Interviewer: Let's begin with a tryptophan that lies exposed on a helix of our target, enoyl-CoA hydratase domain-containing protein 3, mitochondrial. Around it are arginines and greasy side chains. Here are the two chains.

Target sequence: MVYWQIRLRERRMLTSLSLRQGTSSVAPNHVQKWLRVRVRYMSKTTSNGNGKDQIILRHDYPKYGISVLTLNRPRQRNALSMELLNCLDTELNSLQASSKELRSVVLCANGPVFSAGHDLKEITSPENANKECYKKLFSFCSEVMQKVQNIPQPVIAAVDGIATAAGCQLVTTCDLVVASPGSKFATPGVDIGLFCSTPAVAVARAVNRKAAMDMLLTGRMVPAEEALSMGLISHIDEHPQQRAMELAKSIASRSAAAIAIGKKAFYQQIAADNLENAYECASRAMVEGMLTHDASEGINAFISKRTPEWKHD

Starting binder sequence: SDKAVKEVIEDYAKLSKPGKSAFVMEIEIEIEENPSKVTDLLRQLAEMIKKDASNEEIEEQIRKIFEADEQ

This is the structural model for those sequences.
């Protein structure tokens, strides 16, 4: 049957093979052929050796409601250049438009560095080393970071390595973070005579003030266990990618409408200037949630002791 | 055949950790949509990948799958 149109070009190859075979099962050697085709295709989409790889790889699993974004400039330590930020912005806009089909997002990276932050060669090049280009870069990066927080889907970072500076900012901005035990985090602007002021926005909202200032003032590498203890990350797992996928699948099994309303309200109320305004925001979100189709379905299913069927609206 | 198994393991060895995790998801989808006599062996393969089994262990499992699929 028809494949989901939001998946990458890999689906075209599998669809063509299926049509050539005429059916989906019972043929001798079907699984052998499937494995060969599938692994070959995936080996090419994760390698720079066979052609032009995209800066960000996207793999969608609409059956489970998951989209996976992979930072794919490992040789440049996944630097958040203007080009990479534009690609990320494009994917986030696309995901926002598809929030019923793709209800959770995993953000991960190829290579031993999740992201080392901004591209210092780009920043210091003669054409970019000026005030107007600095304003443009940091404003746009800040917009992208806010978009991660503002899209209706939960975003789960899967970290198996190092995240520093704006890379640490990106990880900390995600709604959940699963890190390998060997992962490390830093805001090391002070090592080069700067201060990680924009990463500080994310860090200060995730950890207590003294922990944030310790990271920002020292620039030190924070190991995963300490990052968990201070609240910088939410999970440690020997297999962070797989754990992030499991979290994403669990989240996507919930009502997307309920989660979207709740995520938006959560970040609004924690930013409120007083308790009364926080509760006003949260109370409006509760009312909005009660008026969704899924709230009625969930309540009726609970009363009737049946499994709810979500429409994600 | 032995050639086909070696081709699969060569391509598998090129996958990054995110790529291997994506491959697990593809196996899970295939199992659910096309159950077959090798479904349990595919499920075992997915679990081995999730736990970072060695390429040698993965090759052996792929070999079992190919043998069972041929019958």
């Amino acid at each position: 049957m028809v494949y989901w149109q939001i998946r990458l070009r890999e689906r075209r190859m599998l669809t063509s093979l299926s049509l050539r075979q005429g059916t989906s099962s019972v043929a001798p050697n079907h699984v052998q052929k499937w494995l060969r085709v599938r692994v070959r295709y995936m080996s090419k989409t994760t390698s720079n050796g066979n052609g032009k790889d995209q800066i960000i790889l996207r793999h969608d699993y609409p059956k489970y409601g998951i989209s996976v974004l992979t930072l794919n400039r490992p040789r440049q330590r996944n630097a958040l250049s203007m080009e990479l930020l534009n690609c990320l912005d494009t994917e986030l806009n696309s995901l926002q438009a598809s929030s019923k089909e793709l209800r959770s997002v995993v953000l991960c990276a190829n290579g031993p560095v999740f992201s080392a932050g901004h591209d210092l060669k780009e920043i210091t090049s003669p054409e970019n080393a000026n005030k107007e280009c600095y304003k443009k870069l940091f404003s746009f990066c800040s917009e992208v970071m806010q978009k991660v927080q503002n899209i209706p889907q939960p975003v789960i970072a899967a970290v198996d390595g190092i995240a520093t500076a704006a890379g640490c900012q990106l990880v900390t901005t995600c709604d959940l973070v699963v890190a390998s035990p060997g992962s490390k985090f830093a805001t090391p602007g002070v090592d080069i005579g700067l201060f990680c002021s924009t990463p500080a926005v994310a860090v200060a909202r995730a950890v207590n003030r003294k922990a944030a200032m310790d990271m920002l003032l020292t620039g030190r590498m924070v190991p995963a266990e300490e990052a968990l203890s201070m609240g910088l990350i939410s999970h440690i797992d020997e297999h962070p990618q797989q754990r992030a996928m499991e979290l994403a699948k669990s989240i996507a099994s919930r009502s997307a409408a309920a989660i979207a309303i709740g995520k938006k309200a959560f970040y609004q109320q924690i930013a409120a200037d007083n308790l009364e305004n926080a509760y006003e925001c949260a109370s409006r979100a509760m009312v909005e949630g009660m008026l969704t189709h899924d709230a009625s379905e969930g309540i009726n299913a609970f009363i009737s002791k049946r499994t709810p069927e979500w429409k994600h609206d | 055949s032995d050639k086909a198994v070696k081709e699969v393991i060569e391509d598998y060895a090129k996958l990054s950790k995110p790529g291997k995790s994506a491959f697990v998801m593809e196996i899970e989808i295939e199992i659910e949509e096309n159950p077959s006599k090798v479904t349990d062996l595919l499920r075992q393969l997915a679990e081995m990948i999730k736990k970072d089994a060695s390429n040698e262990e993965i090759e052996e499992q792929i070999r079992k799958i190919f043998e069972a699929d041929e019958q």

What does the 71-residue minibinder do with that tryptophan?

Designer: It lays its second helix across it. The target's W34 touches the binder's F23, E26, I27 and E30. Nearby, the target's R36, R38 and R40 face binder acids, its K63 faces more acids, and its D160 faces the binder's K17. Nobody has made or tested any of these binders: the structures are models, and every effect on binding is a prediction. Each round tries swaps on the best design so far, which I call the parent.

Interviewer: First round, F66->H. Does it strengthen how the binder holds onto the target?

Designer: No, predicted binding gets weaker, so the parent stays. F66 sits on the binder's helix 4, with its ring against the target's Q32 and L35 and its backbone hydrogen-bonded to Q32. H66 keeps the backbone bond but loses L35, and the neighboring E70 loses its hydrogen bond to Q32. Histidine is more polar than phenylalanine, so it probably suits greasy L35 less well.

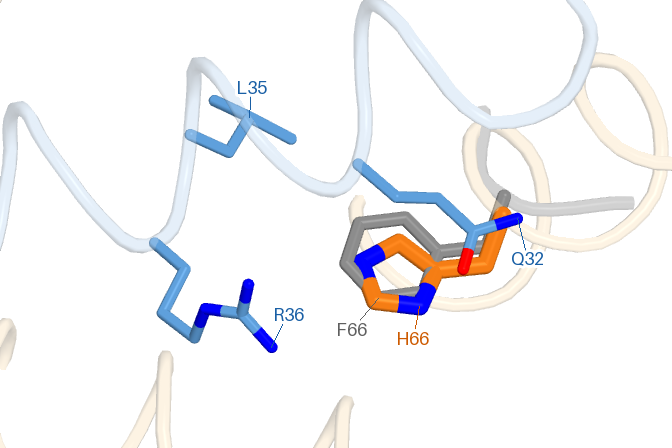
F66->H on the binder, old side chain in gray and new one in orange, with the target's Q32, L35 and R36 in blue. Each close-up shows one of several predicted models, with close polar atoms joined by dashes; some don't hold up in repeat predictions, and the text doesn't count them.

Interviewer: Good or bad for binding: D52->L?

Designer: Bad, and by a large margin in the predictions. The parent is unchanged. D52 is in a binder loop, against the target's H239. The variant has no trustworthy modelled pose, so its contacts can't explain the size of the drop. One plausible factor is that leucine gives up a negative charge beside a histidine, which can carry a positive one.

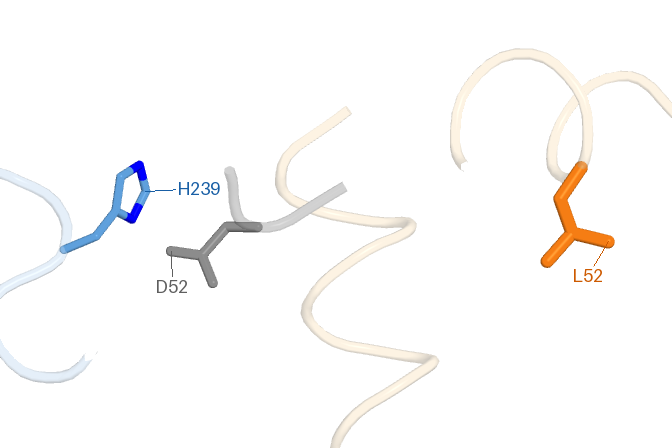
D52->L, laid onto the earlier design's pose, near the target's H239.

Interviewer: Claim: the D11->F plus E33->N variant is a better binder than the parent. Agree or disagree?

Designer: Disagree; it is predicted to bind far worse, and the parent stays. D11, on helix 1, forms a salt bridge with the target's R40 and also touches V39. F11 drops R40 and leans on V39, M42 and S43 instead. On helix 2, E33's salt bridge with the target's K63 becomes a plain hydrogen bond from N33. Nearby, V8, K14 and L15 each lose a contact, while L42 gains W34. Two charge pairs vanish together, which probably hurts, but the round can't say which swap matters more.

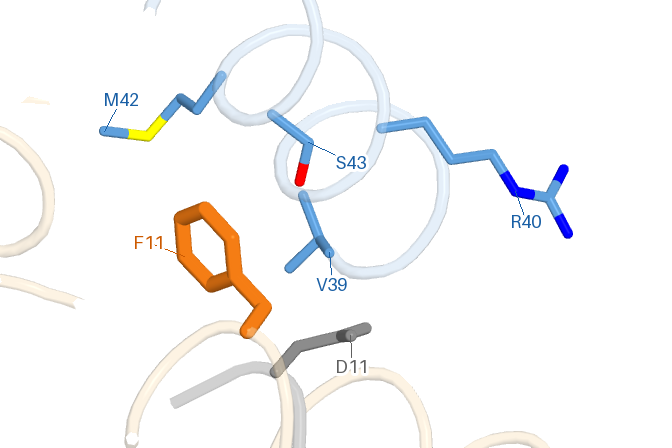
D11->F beside the target's V39, R40, M42 and S43.

Interviewer: A4->F with S16->T: keep or toss, binding-wise?

Designer: Keep; predicted binding improves, and this pair becomes the new parent. Position 4, on helix 1, touches the target's R36 before and after, but phenylalanine offers a broad aromatic face where alanine had a single methyl. In the loop before helix 2, S16 hydrogen-bonds to the target's N110. T16 keeps that bond, rests against N110 as well, and adds a hydrogen bond to the backbone of T46. Both changes look helpful, though they came together and can't be credited separately.

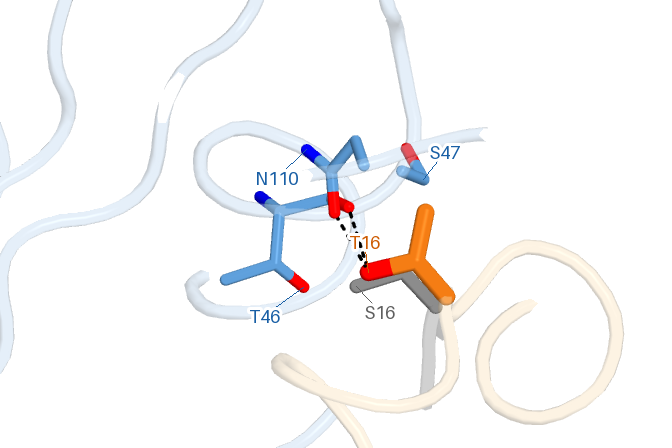
S16->T near the target's T46, S47 and N110.

Interviewer: Next, E33->D and K51->N. Do they strengthen how the binder holds onto the target?

Designer: No, binding is predicted to stay roughly where it was, so the parent carries on. D33 still makes the salt bridge with the target's K63, so the shorter acid seems to do the same job. Position 51, on helix 3, is only at the fringe of the target's H239 with either residue, which leaves it little to change.

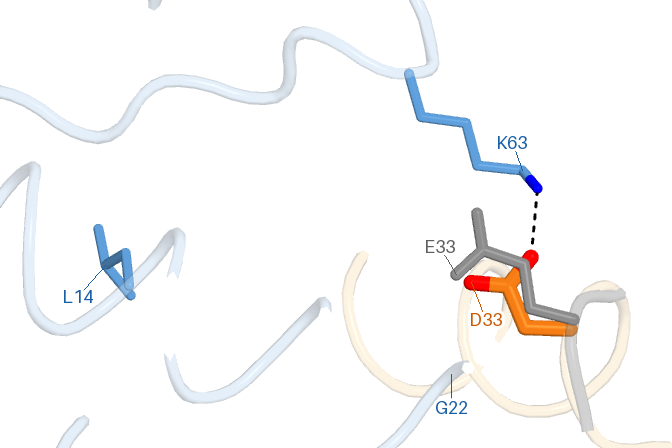
E33->D near the target's K63, with L14 and G22 also drawn.

Interviewer: Good or bad for binding: F23->M plus I29->L?

Designer: Bad, by prediction, and the parent stays. F23 is on helix 2, against the target's L35, V39 and M42. M23 shifts to W34, R38 and V39, giving up L35 and M42. L29 keeps I29's contacts with K63 and Y64, and M25 even gains M245. The likelier culprit is therefore the lost aromatic ring at 23, though the two swaps were never separated.

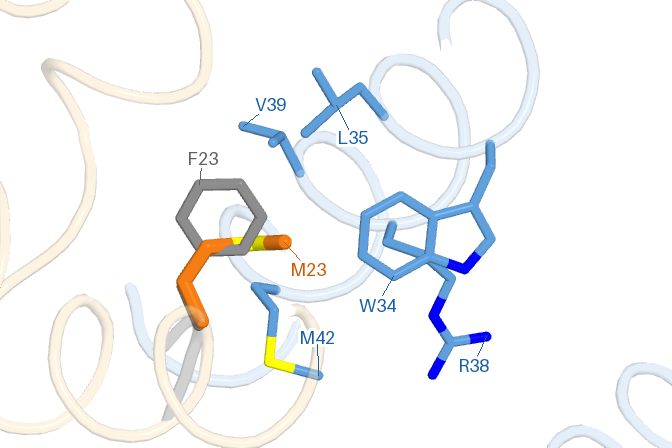
F23->M among the target's W34, L35, R38, V39 and M42.

Interviewer: Claim: the S21->A variant is a better binder than the parent. Agree or disagree?

Designer: Agree, it is predicted to bind better, and it becomes the parent. S21, on helix 2, touches the target's Q241 and hydrogen-bonds to Q242. A21 keeps Q241 and loses the bond. In exchange, M25 reaches M245, while E26 and I29 both reach Y61. Perhaps the serine's hydrogen bond was worth less than the closer fit around it, since alanine has no polar group to satisfy.

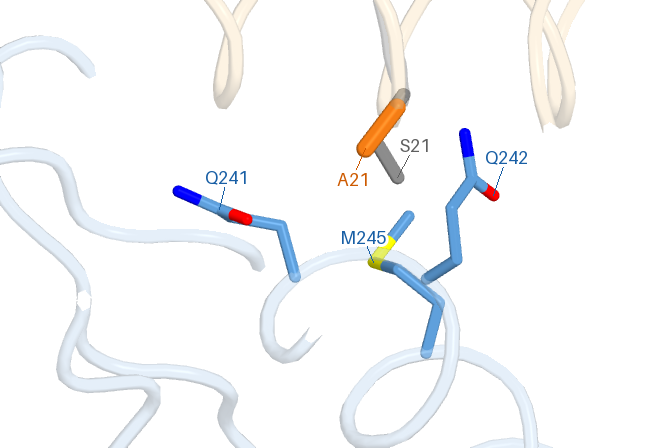
S21->A by the target's Q241, Q242 and M245.

Interviewer: P18->A: keep or toss, binding-wise?

Designer: Toss; predicted binding worsens greatly, and the parent stays. P18, at the start of helix 2, fills a spot against the target's T70, C108 and Q241. A18 loses all three and touches V68 and M245 instead. T16 also loses its hydrogen bonds to T46 and N110, and V8 loses V39. K17, A21 and A22 each pick up a contact, but that doesn't appear to compensate. Alanine is smaller and less rigid than proline, which may be why this end of the helix settles differently.

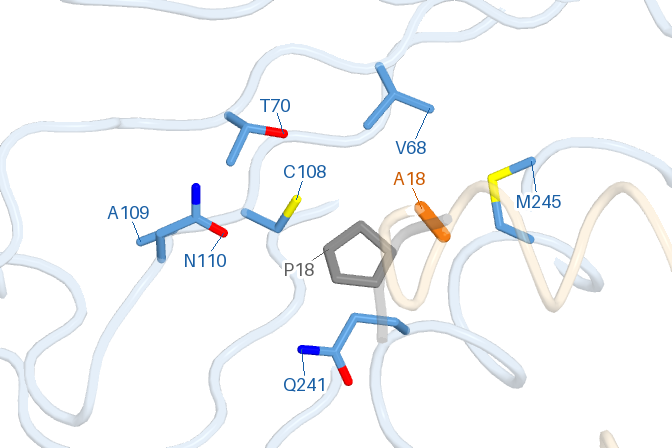
P18->A, with the target's V68, T70, C108, A109, N110, Q241 and M245.

Interviewer: Now M25->N and K50->V. Do they strengthen how the binder holds onto the target?

Designer: No, binding is predicted to get far weaker, and the parent stays. M25, in the middle of helix 2, touches the target's Y61, Y64, I66 and M245. N25 keeps only Y61 and M245. On helix 3, V50 still touches Q242 and gains a backbone hydrogen bond to H239. P18 and E26 lose contacts too. A short polar side chain in a greasy pocket is the likely problem, but K50->V came along and can't be cleared.

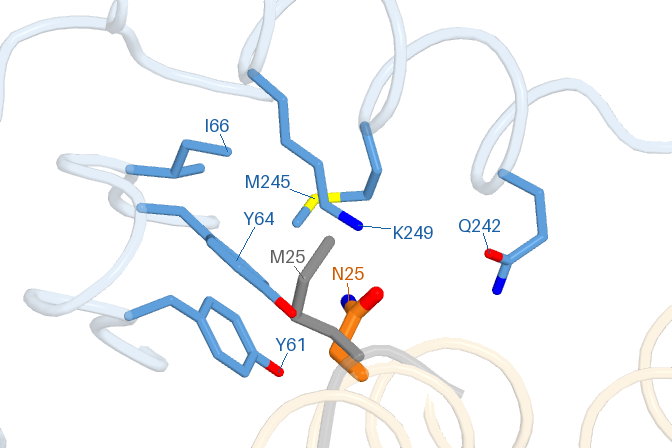
M25->N near the target's Y61, Y64, I66, Q242, M245 and K249.

Interviewer: Good or bad for binding: A22->V plus E70->D?

Designer: Bad, and predicted to be far worse, so the parent stays. In the parent, A22 on helix 2 makes a backbone hydrogen bond to the target's Y61, and E70 on helix 4 hydrogen-bonds to Q32. The variant yields no pose worth trusting, so the contacts don't explain the loss, and neither swap can be singled out here.

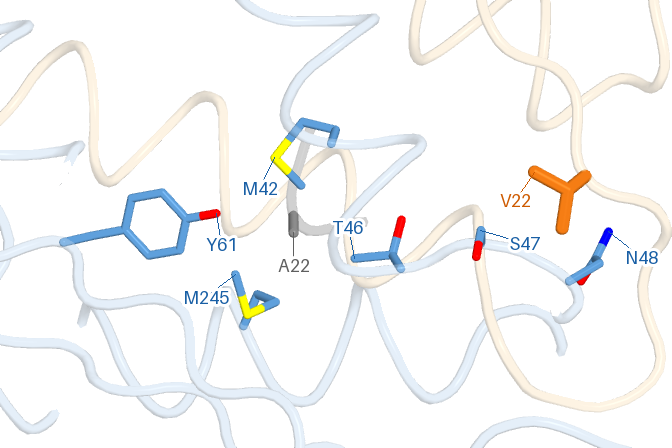
A22->V, laid onto the earlier design's pose, around the target's M42, T46, S47, N48, Y61 and M245.

Interviewer: Claim: the E26->D plus E30->Y variant is a better binder than the parent. Agree or disagree?

Designer: Agree, the prediction is that it binds better, and it becomes the parent. Both positions are on helix 2, facing the target's W34. D26 keeps the salt bridge with R38 and the contact with W34, but gives up M42 and Y61. E30 had hydrogen bonds to H30 and W34; Y30 drops them and touches V31 and W34. A tyrosine ring probably suits that tryptophan and valine better than a charged chain does. Still, the swaps came as a pair, so the credit is shared.

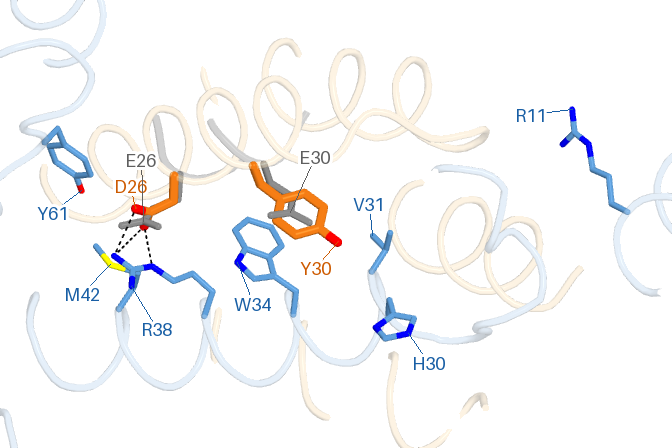
E26->D and E30->Y near the target's H30, V31, W34, R38, M42 and Y61, with R11 also drawn.

Interviewer: D11->N: keep or toss, binding-wise?

Designer: Either. Predicted binding is about equal, so the parent stays. N11 loses the salt bridge with the target's R40 but still touches R40 and V39, and adds S43. Those retained contacts may make up for the missing charge.

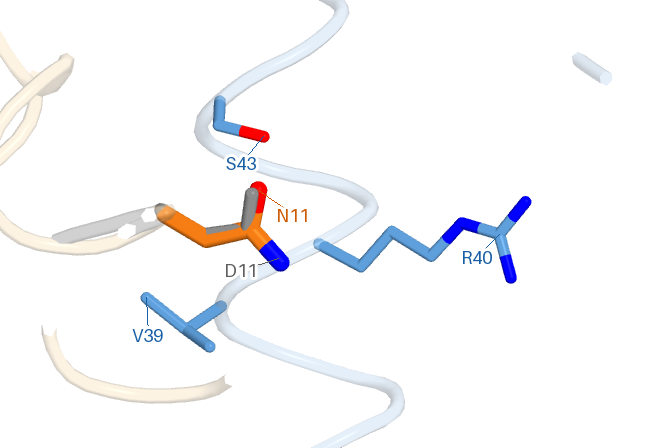
D11->N beside the target's V39, R40 and S43.

Interviewer: A22->V returns, this time alone. Does it strengthen how the binder holds onto the target?

Designer: No, binding is predicted to stay roughly where it was, and the parent is kept. V22 holds the backbone hydrogen bond to the target's Y61 and adds M42, H59 and V68, while M25 loses I66. The extra bulk fits, but seems to bring no net gain. That casts suspicion on E70->D in the earlier pair, though the parent has changed since then, so it isn't proof.

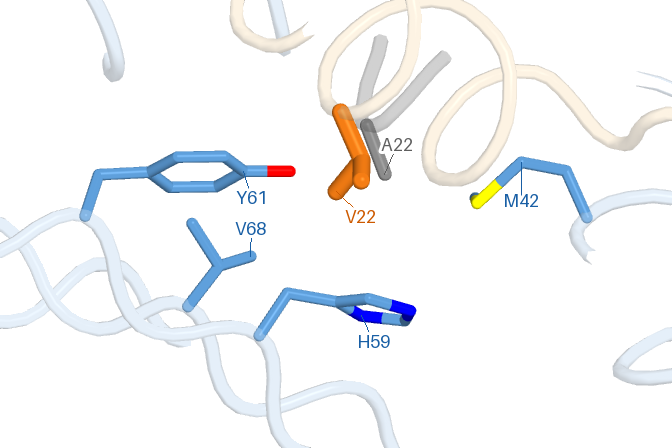
A22->V with the target's M42, H59, Y61 and V68.

Interviewer: Good or bad for binding: D11->N with K51->Q?

Designer: Neither good nor bad, according to the predictions, and the parent stays. N11 again trades the salt bridge with the target's R40 for contacts with V39, R40 and S43. Q51 stays at the edge of H239, as K51 did. T16 and E33 pick up extra contacts with the target, yet the ranking doesn't move, and the contacts don't say why.

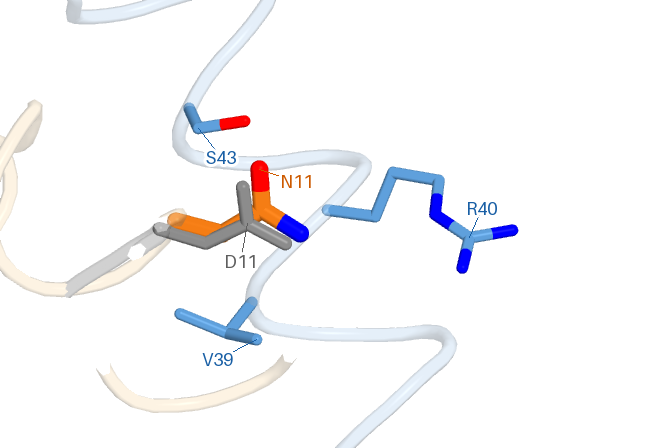
D11->N, from the pair with K51->Q, near the target's V39, R40 and S43.

Interviewer: Claim: the K17->D plus G19->Q variant is a better binder than the parent. Agree or disagree?

Designer: Disagree; it is predicted to bind far worse, so the parent stays. K17, at the start of helix 2, forms a salt bridge with the target's D160. D17 puts a negative charge near another negative charge. Q19 does gain hydrogen bonds, to T45 and to the backbone of M42, where glycine had hardly any contact. Repulsion at 17 is the likely cause, though G19->Q may contribute.

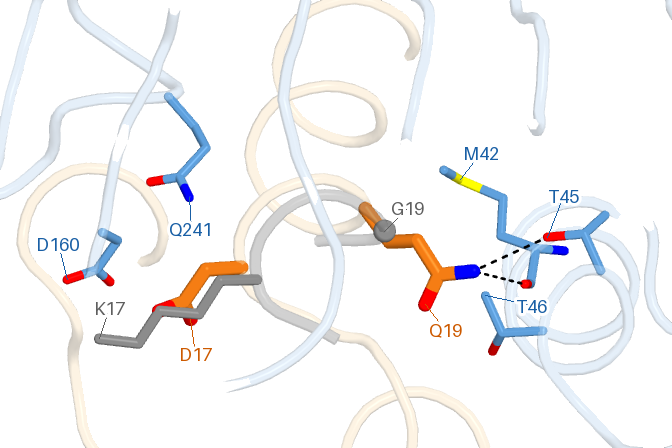
K17->D and G19->Q near the target's M42, T45, T46, D160 and Q241.

Interviewer: I27->V: keep or toss, binding-wise?

Designer: Either. Binding is predicted to be unaffected, and the parent stands. I27 rests on the target's W34 from helix 2, and V27 does too. A22 loses Y61 and M25 loses I66, without visible cost. Valine is only slightly smaller and just as greasy, which probably explains the tie.

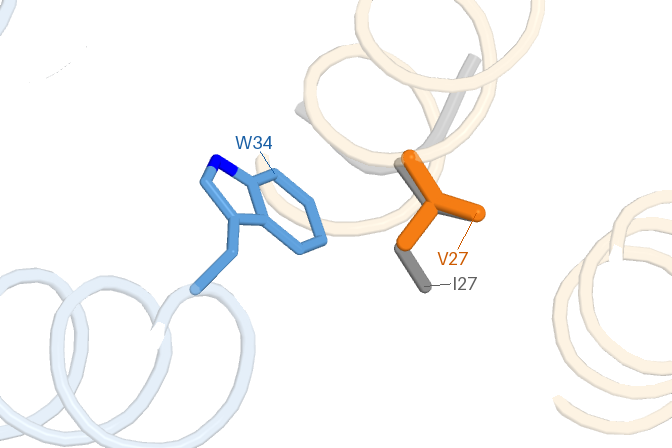
I27->V against the target's W34.

Interviewer: So where does the design end up?

Designer: With five swaps carried forward: A4->F, S16->T, S21->A, E26->D and E30->Y. It is predicted to bind far better than the starting design, and its modelled interface is confident.

Final binder sequence: SDKFVKEVIEDYAKLTKPGKAAFVMDIEIYIEENPSKVTDLLRQLAEMIKKDASNEEIEEQIRKIFEADEQ

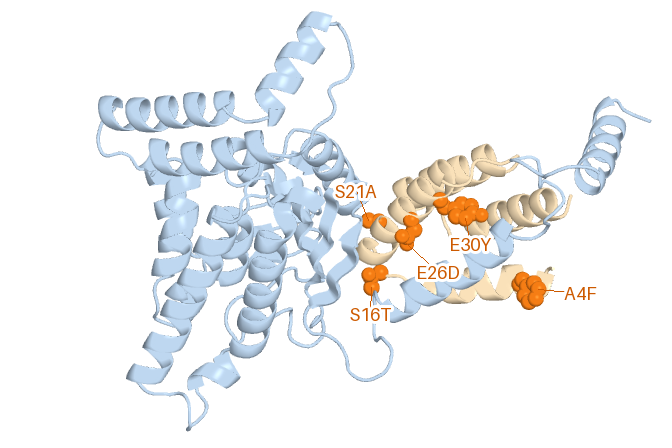
The whole final complex, target in pale blue and binder in pale orange, with the side chains that differ from the start as orange spheres.

Interviewer: What does this target want from a binder, then?

Designer: The predictions favor a second helix that is greasy in the middle and charged at the right edges. Against the target's W34, L35 and V39, they favor phenylalanine at 23 and isoleucine or valine at 27, with tyrosine at 30 beside W34 and V31. Methionine at 25 suits the pocket around Y61, I66 and M245. The evidence at 23, 25 and 30 comes from paired swaps, so hold those lessons more loosely.

Proline at 18 looks hard to replace, at least with alanine. At 21, alanine beats serine, even at the cost of a hydrogen bond. At 22, alanine and valine do equally well. On helix 4, phenylalanine at 66 is favored over histidine, against L35.

For charge, keep lysine at 17 facing D160, and avoid an acid there. An acid at 26 pairs with R38, and either acid works at 33 against K63. At 11, aspartate and asparagine tie, while phenylalanine appeared only in a pair that did far worse. Keep the aspartate at 52 near H239 rather than leucine. Phenylalanine at 4 by R36 and threonine at 16 by N110 are favored as a pair.

The broader lesson is to match charge with opposite charge and grease with grease, and not to judge a swap by counting contacts: some variants gained several and were still predicted to bind no better, or worse.